Interviewer: The target is a bacterial DUF5619 domain-containing protein: MRTINIKLEGEAVDYRQAAELAKSKAEREMPEAMLIAWNDRQRDIHSPSCLKCEIRNEAGWEIYGRNHGGCLRISVNDDDFVFIYGTL

The starting nanobody, numbered sequentially, is: QVQLVESGGGLVQPGGRLRLSCAASGFTFPILHVQWYRQSPGTERELVAAINMMRGTPDYGDSVKGRFTISRDNAKTTVYLEMNSLKPEDTATYYCSAADEYDPYWGRGTQVTVSS

Here is the predicted structure of the unmutated complex.
Amino acid sequence: MRTINIKLEGEAVDYRQAAELAKSKAEREMPEAMLIAWNDRQRDIHSPSCLKCEIRNEAGWEIYGRNHGGCLRISVNDDDFVFIYGTL
Amino acid sequence: QVQLVESGGGLVQPGGRLRLSCAASGFTFPILHVQWYRQSPGTERELVAAINMMRGTPDYGDSVKGRFTISRDNAKTTVYLEMNSLKPEDTATYYCSAADEYDPYWGRGTQVTVSS
């Protein structure tokens, strides 16, 4: 899965700022970008919700993203926020 | 206020059939996906099935492939889990989960009991 790393500096970044940035980036990189999975380390939540545990040293939401058509992983501030995108 | 309400659980004999529903309401942002999870006492929650709400594409846990079918009705904002060839091992509380681009949500669960 291709990874793009984004570093935002300055004021504290929250999930909504990171999500909007990731969405803009994904739409520039592929047509009809679709959010598949995400992780928010600050709130300690992710989507899909119940896949918090590791499976073979990989978080469940990462496995879900890869297995459900994820082709672009956008990391904001060293994985503080992660967004997995695919195409329709 | 976002709500996910499961229904359709009950007691059934092995080899039987049940249909679960997850009715969603109160979402202001598009729903990305809906999943069914289950949990038996003393075990962790297990992913049963998932459906991408934009493509309608399903996915299934290995233990239920070929027996369970997830589907959606966008007009009613409802997701279904058709459970066939039920086994005692399918006995669990079944939970509906959904997320938009900002938050995940959970229903309260519905009990499925498969007893010989």
């Amino acid at each position: 899965m291709r990874t793009i790393n984004i570093k935002l500096e300055g004021e504290a970044v929250d999930y909504r700022q990171a999500a909007e940035l990731a969405k803009s980036k994904a739409e520039r990189e592929m047509p009809e970008a679709m959010l598949i999975a995400w992780n928010d380390r600050q709130r300690d939540i992710h989507s899909p919700s119940c896949l918090k545990c590791e499976i073979r040293n990989e978080a469940g939401w990462e496995i879900y993203g890869r297995n459900h058509g994820g082709c672009l992983r956008i990391s904001v501030n060293d994985d503080d926020f992660v967004f997995i995108y695919g195409t329709l | 206020q976002v709500q996910l309400v499961e229904s359709g659980g009950g007691l059934v004999q092995p080899g039987g059939r049940l249909r679960l529903s997850c009715a969603a309401s109160g979402f202001t942002f598009p729903i990305l996906h809906v999943q069914w999870y289950r949990q038996s006492p003393g075990t962790e929650r297990e992913l049963v099935a998932a459906i991408n709400m934009m493509r309608g594409t399903p996915d299934y846990g290995d233990s239920v492939k070929g027996r369970f079918t997830i589907s959606r009705d966008n007009a009613k904002t409802t997701v279904y889990l058709e459970m066939n060839s039920l086994k005692p091992e399918d006995t669990a509380t079944y939970y509906c989960s959904a997320a938009d681009e900002y938050d995940p949500y959970w229903g309260r669960g519905t009990q499925v009991t498969v007893s010989s």

Designer: All structures and binding effects here are computed predictions, not experimental measurements.

Interviewer: The binder's Asp103, in CDR3, forms a salt bridge with the target's Arg43. Would D103L compromise the hold?

Designer: Yes, the predicted hold weakens. No reliable pose emerges, probably because leucine cannot pair with arginine's charge.

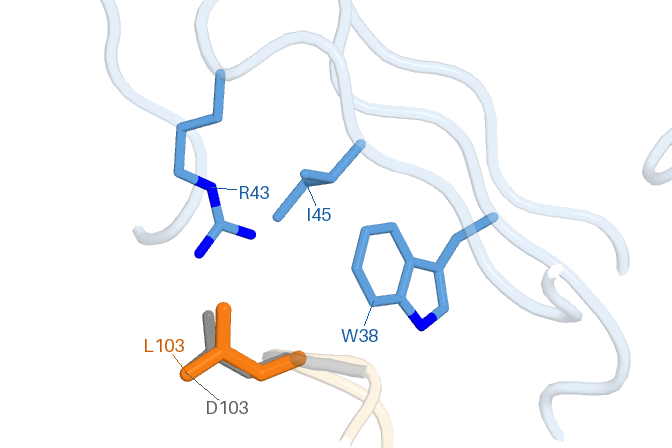
D103L near the target's Trp38, Arg43 and Ile45, with the old side chain gray, the new orange and target residues blue. Dashes in these pictures mark polar contacts in a single prediction; a bond that most other predictions lack is treated as absent in the text.

Interviewer: CDR2's Asn52 grazes target Met34. In CDR3, Glu101 bonds to target Tyr15 and Lys23, while Tyr102 contacts target Tyr15, Arg16 and Arg43. Does N52L/E101R/Y102N bind better?

Designer: No, it is predicted to bind worse, and its placement is uncertain. Reversing the charge beside Lys23 and removing a ring could both contribute.

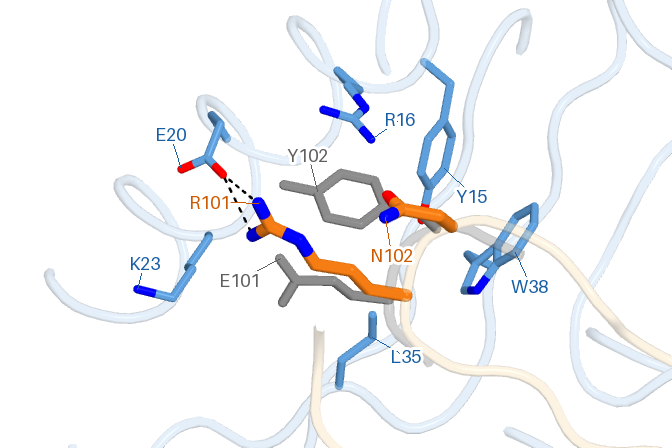
Y102N and E101R beside target Tyr15, Arg16 and Lys23.

Interviewer: CDR3's Pro104 rests against target Trp38 and Ile45. Is E101F/Y102N/P104N tighter or looser than the parent, the best design so far?

Designer: Looser, by prediction, with no dependable pose. It gives up an acid and nonpolar surface together, so no single change can be blamed.

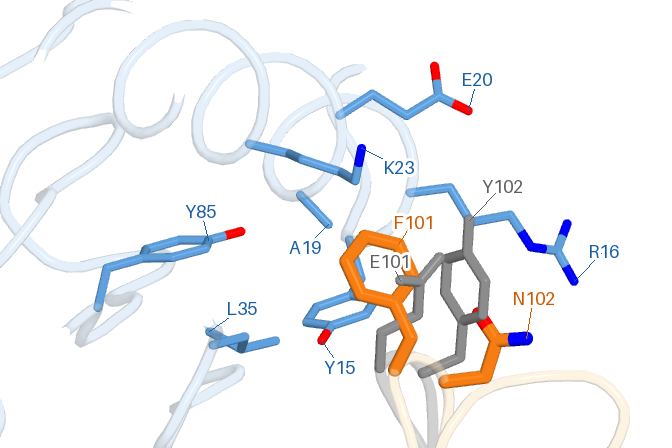
E101F and Y102N beside target Tyr15, Arg16 and Lys23.

Interviewer: CDR3's Asp100 hydrogen-bonds through its backbone to target Trp38. Would D100K loosen the grip?

Designer: Yes, the computed loss is large, and the pose is unresolved. A backbone bond doesn't explain that; lysine's length or positive charge may be unwelcome.

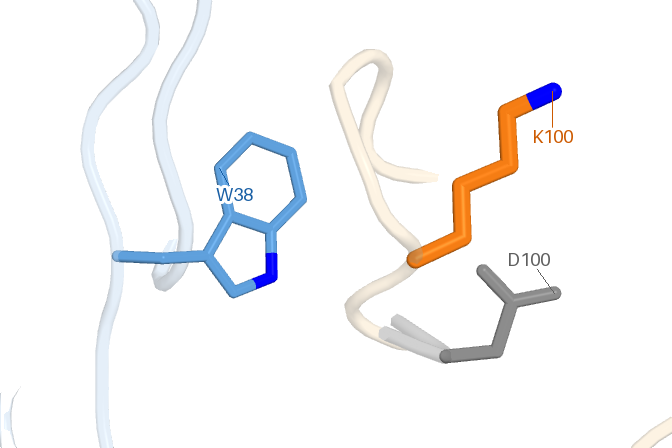
D100K near target Trp38, with the mutant laid onto the parent's pose.

Interviewer: CDR2's Pro58 has no steady contact, Asn52 skims target Met34, and Tyr102 lies against target Tyr15 and Arg16. Does N52F/P58A/Y102F improve binding?

Designer: Yes, predicted binding improves, and this becomes the parent. Phe52 packs against target Met34 and Ile36, Phe102 adds target Ala19, and Ala58 still lacks a steady contact. The binder's His33 and Gln35 gain hydrogen bonds to the target backbone. Extra hydrophobic packing plausibly helps, though the changes come together.

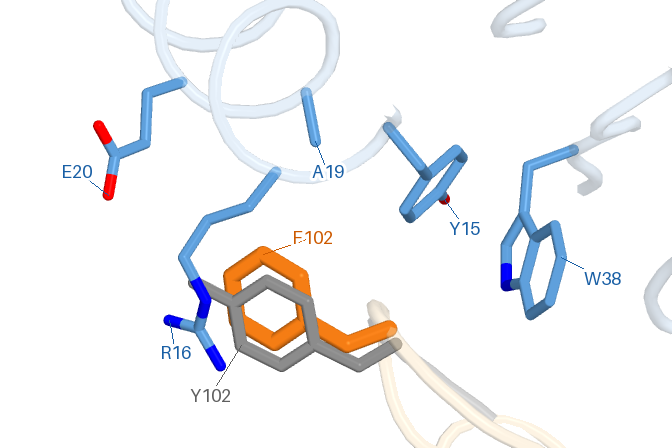
Y102F among target Tyr15, Arg16 and Ala19.

Interviewer: CDR2's Met54, like Phe52, touches target Met34, and Glu101 pairs with target Lys23. Is F52Y/M54Y/E101Q tighter or looser?

Designer: Looser, as modelled. Tyr52 shifts to target Pro48 and Tyr64, while Tyr54 covers Met34 and Ile36. Neutral Gln101 keeps its backbone bond but loses the salt bridge, a possible cost.

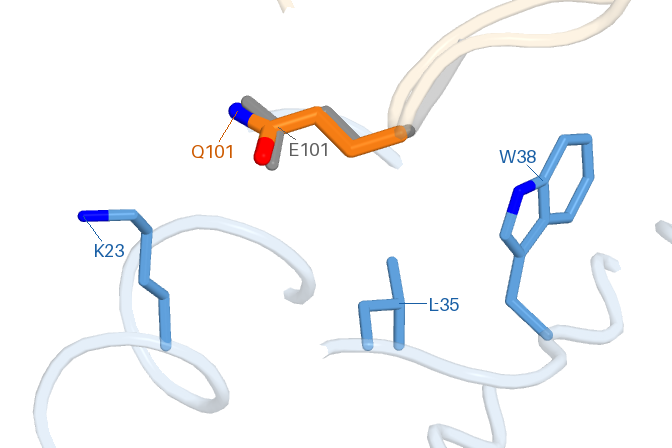
E101Q near target Lys23, Leu35 and Trp38.

Interviewer: CDR2's Asp59 touches target Leu51 and hydrogen-bonds to target His68. Would D59K weaken the hold?

Designer: Yes, the expected hold is far weaker, with no trustworthy pose. A long, positive side chain probably fits poorly where the short acid sits.

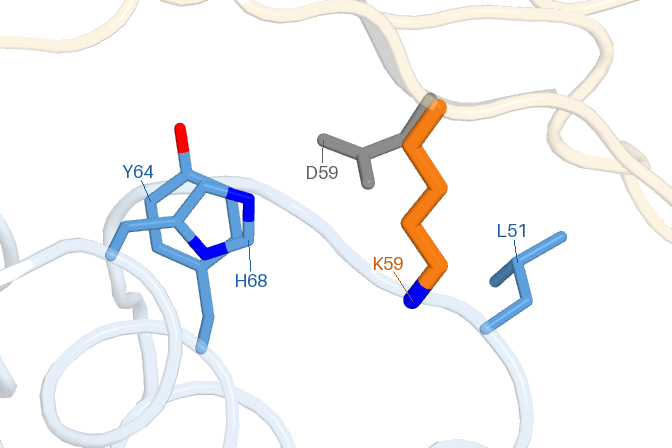
D59K near target Leu51, Tyr64 and His68.

Interviewer: CDR1's Gln35 bonds to the backbone of target Ser49, Glu101 pairs with target Lys23, and Phe102 covers target Tyr15, Arg16 and Ala19. Does Q35L/E101I/F102Q bind better?

Designer: No, the prediction is worse. The binder's Leu35 meets target Pro48, Ile101 meets target Leu35, and Gln102 packs only against Tyr15. That apparently doesn't repay the lost hydrogen bond, salt bridge and ring.

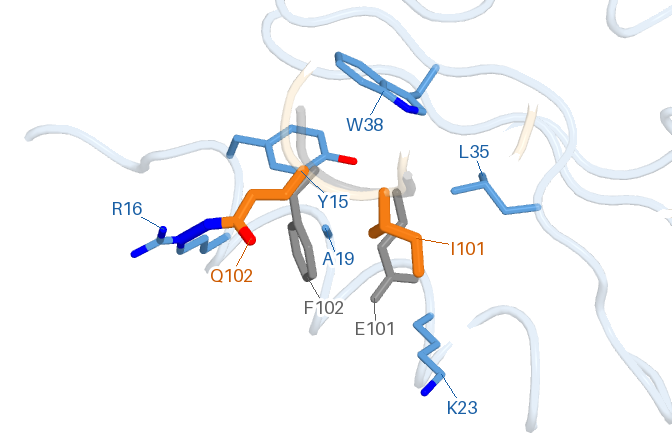
F102Q and E101I near target Tyr15, Lys23 and Leu35.

Interviewer: Phe52 sits against target Met34 and Ile36. Does F52V bind more tightly or more loosely?

Designer: More loosely, the prediction says. Val52 touches target His68 instead, and the binder's His33 and Gln35 lose their bonds to the target backbone. Valine seems too small to fill the ring's place.

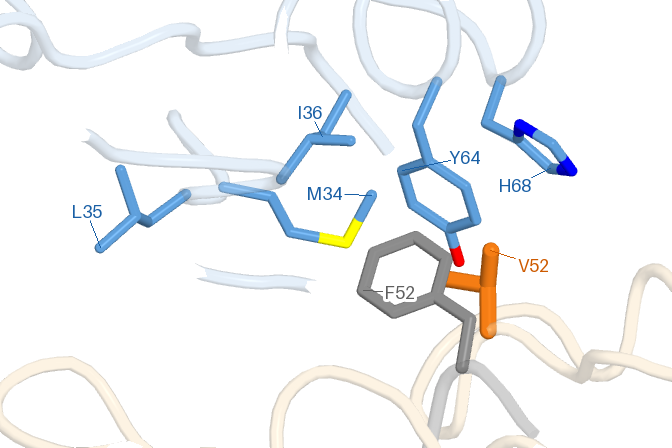
F52V near target Met34, Ile36 and His68.

Interviewer: CDR1's His33 hydrogen-bonds to the target's Ile36 backbone and Tyr64, and packs against its Ser47 and Pro48. Would H33S compromise binding?

Designer: Yes, predicted binding falls sharply, leaving no credible pose. Serine is probably too short to replace a ring that both packs and hydrogen-bonds.

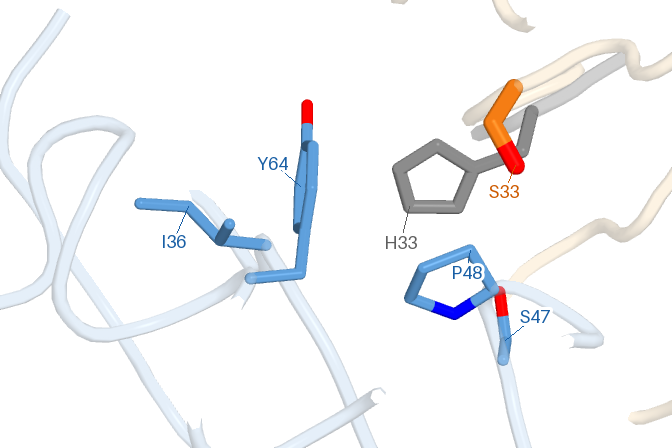
H33S among target Ile36, Ser47, Pro48 and Tyr64.

Interviewer: CDR1's Leu32 touches target Leu35, and Pro104 target Ile45. CDR2's Arg55 lies on target Met34 and bonds to the backbone of target His68 and Thr87. Does L32R/R55Q/P104S bind better?

Designer: No, it is computed to be far worse, without a settled pose. Polar replacements at greasy contacts, or losing arginine's reach, could be responsible.

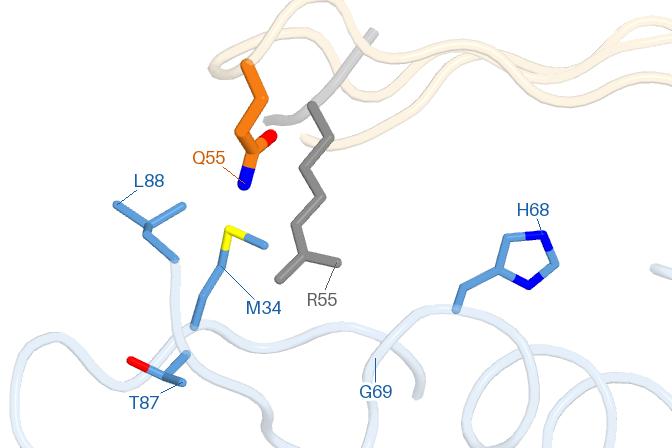
R55Q near target Met34, His68 and Thr87.

Interviewer: CDR2's Thr57 only brushes target His68. Is T57S tighter or looser?

Designer: Neither; predicted binding is about equal, so the parent stays. Ser57 brushes His68 too, suggesting threonine's methyl group matters little.

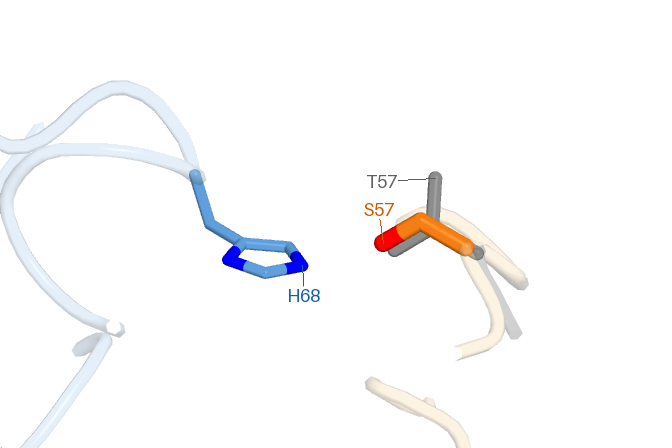
T57S beside target His68.

Interviewer: CDR1's Phe29 makes marginal contact with target Arg16. Would F29Y compromise the hold?

Designer: Unlikely; the modelled hold tightens, making this the parent. Tyr29 still only grazes Arg16, so the contacts don't explain the gain.

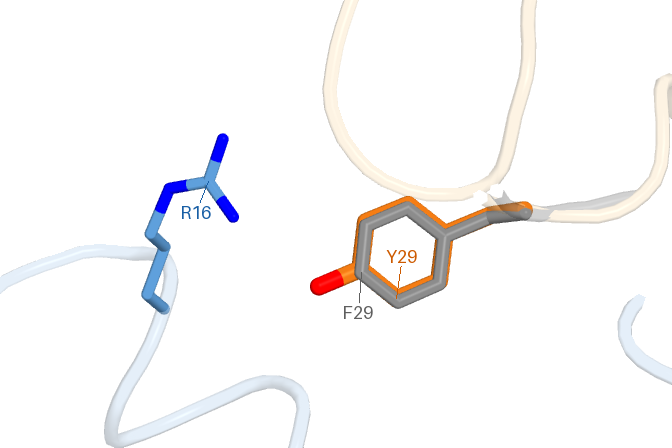
F29Y beside target Arg16.

Interviewer: Pro104 packs against target Trp38 and Ile45. Does the binder do better with P104V?

Designer: Yes, far better in the prediction, and it becomes the parent. Val104 packs against Trp38 alone, and the binder's Tyr29 now hydrogen-bonds to target Arg16. Meanwhile its Asp103 loses a salt bridge to Arg16, and its Lys65 nears the like-charged target Lys52. Perhaps removing proline's constraint lets the loop settle while keeping a nonpolar contact.

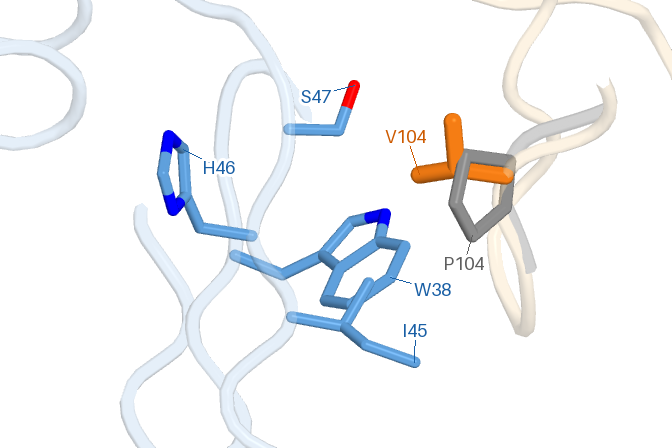
P104V near target Trp38 and Ile45.

Interviewer: Tyr29 bonds to target Arg16, Leu32 touches target Leu35, and Phe52 covers target Met34 and Ile36. Is Y29K/L32I/F52G tighter or looser?

Designer: Much looser, as computed. Lys29 has no steady partner, Ile32 keeps its contact, Gly52 merely skims target Tyr64, and the binder's Glu101 loses its salt bridge. Losing the ring at 52 likely contributes, as with valine.

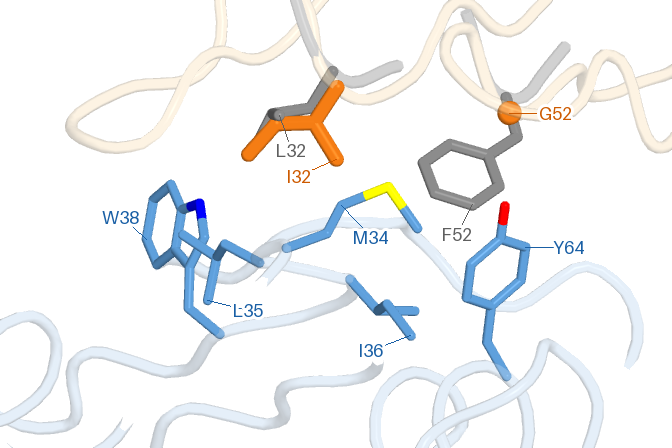
L32I and F52G near target Met34, Leu35, Ile36 and Tyr64.

Interviewer: Asp100 still bonds through its backbone to target Trp38. Would D100S weaken the grip?

Designer: Unlikely; the predicted grip is about the same, and the parent stays. Ser100 keeps that bond. The acid seems dispensable, so lysine's trouble probably comes from what it adds.

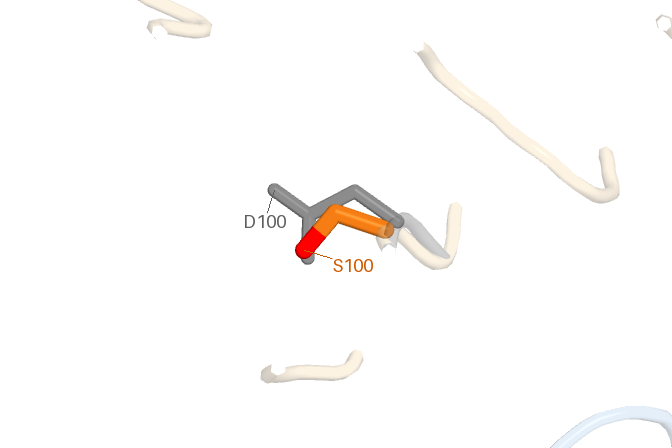
D100S, with no target residue close enough to draw.

Interviewer: Tyr29 bonds to target Arg16, His33 contacts target Ile36, Pro48 and Tyr64, and Val104 touches target Trp38. Does Y29R/H33P/V104N bind better?

Designer: No, predicted binding is far worse, and the pose is uncertain. Arginine might repel Arg16, proline cannot hydrogen-bond like histidine, and asparagine is polar, but their effects can't be separated.

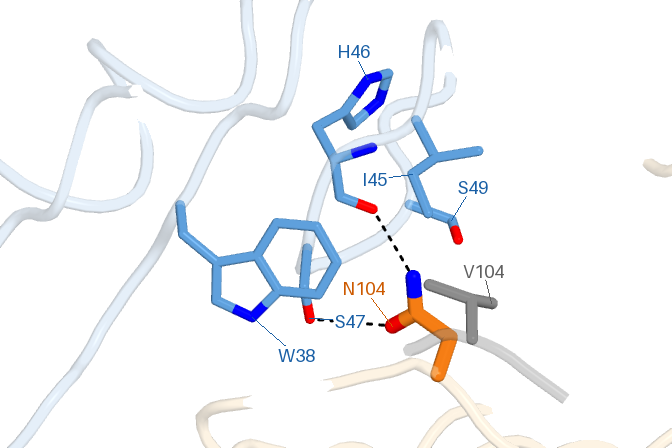
V104N near target Trp38 and Ile45.

Interviewer: Which design comes out best overall?

Designer: The one carrying F29Y, N52F, P58A, Y102F and P104V, predicted to bind far better than the start, with a confidently modelled interface: QVQLVESGGGLVQPGGRLRLSCAASGFTYPILHVQWYRQSPGTERELVAAIFMMRGTADYGDSVKGRFTISRDNAKTTVYLEMNSLKPEDTATYYCSAADEFDVYWGRGTQVTVSS

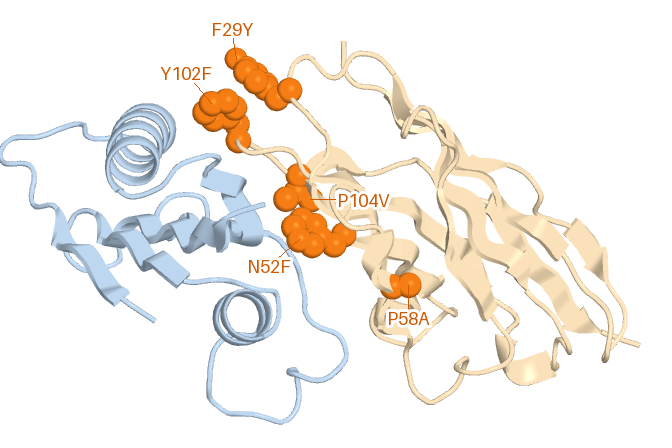
The final complex, target pale blue and binder pale orange, with side chains that differ from the start as orange spheres.

Interviewer: What does this target want from a binder?

Designer: The predictions favor nonpolar packing supported by hydrogen bonds and paired charges. Single changes support the binder's Phe52 against target Met34 and Ile36, Val104 against Trp38, His33 bonding to the Ile36 backbone, and Tyr29 near Arg16. They also favor keeping Asp103 opposite target Arg43 and Asp59 beside Leu51.

Less certainly, since they change only in groups, the predictions favor the binder's Glu101 opposite target Lys23, an aromatic ring at 102 against Tyr15, a hydrophobic residue at 32 against Leu35, and Gln35 and Arg55 bonding to the target backbone.

Binder positions 57 and 100 tolerate serine. The predictions disfavor lysine at 59 or 100, leucine at 103, and shrinking the rings at 33 or 52.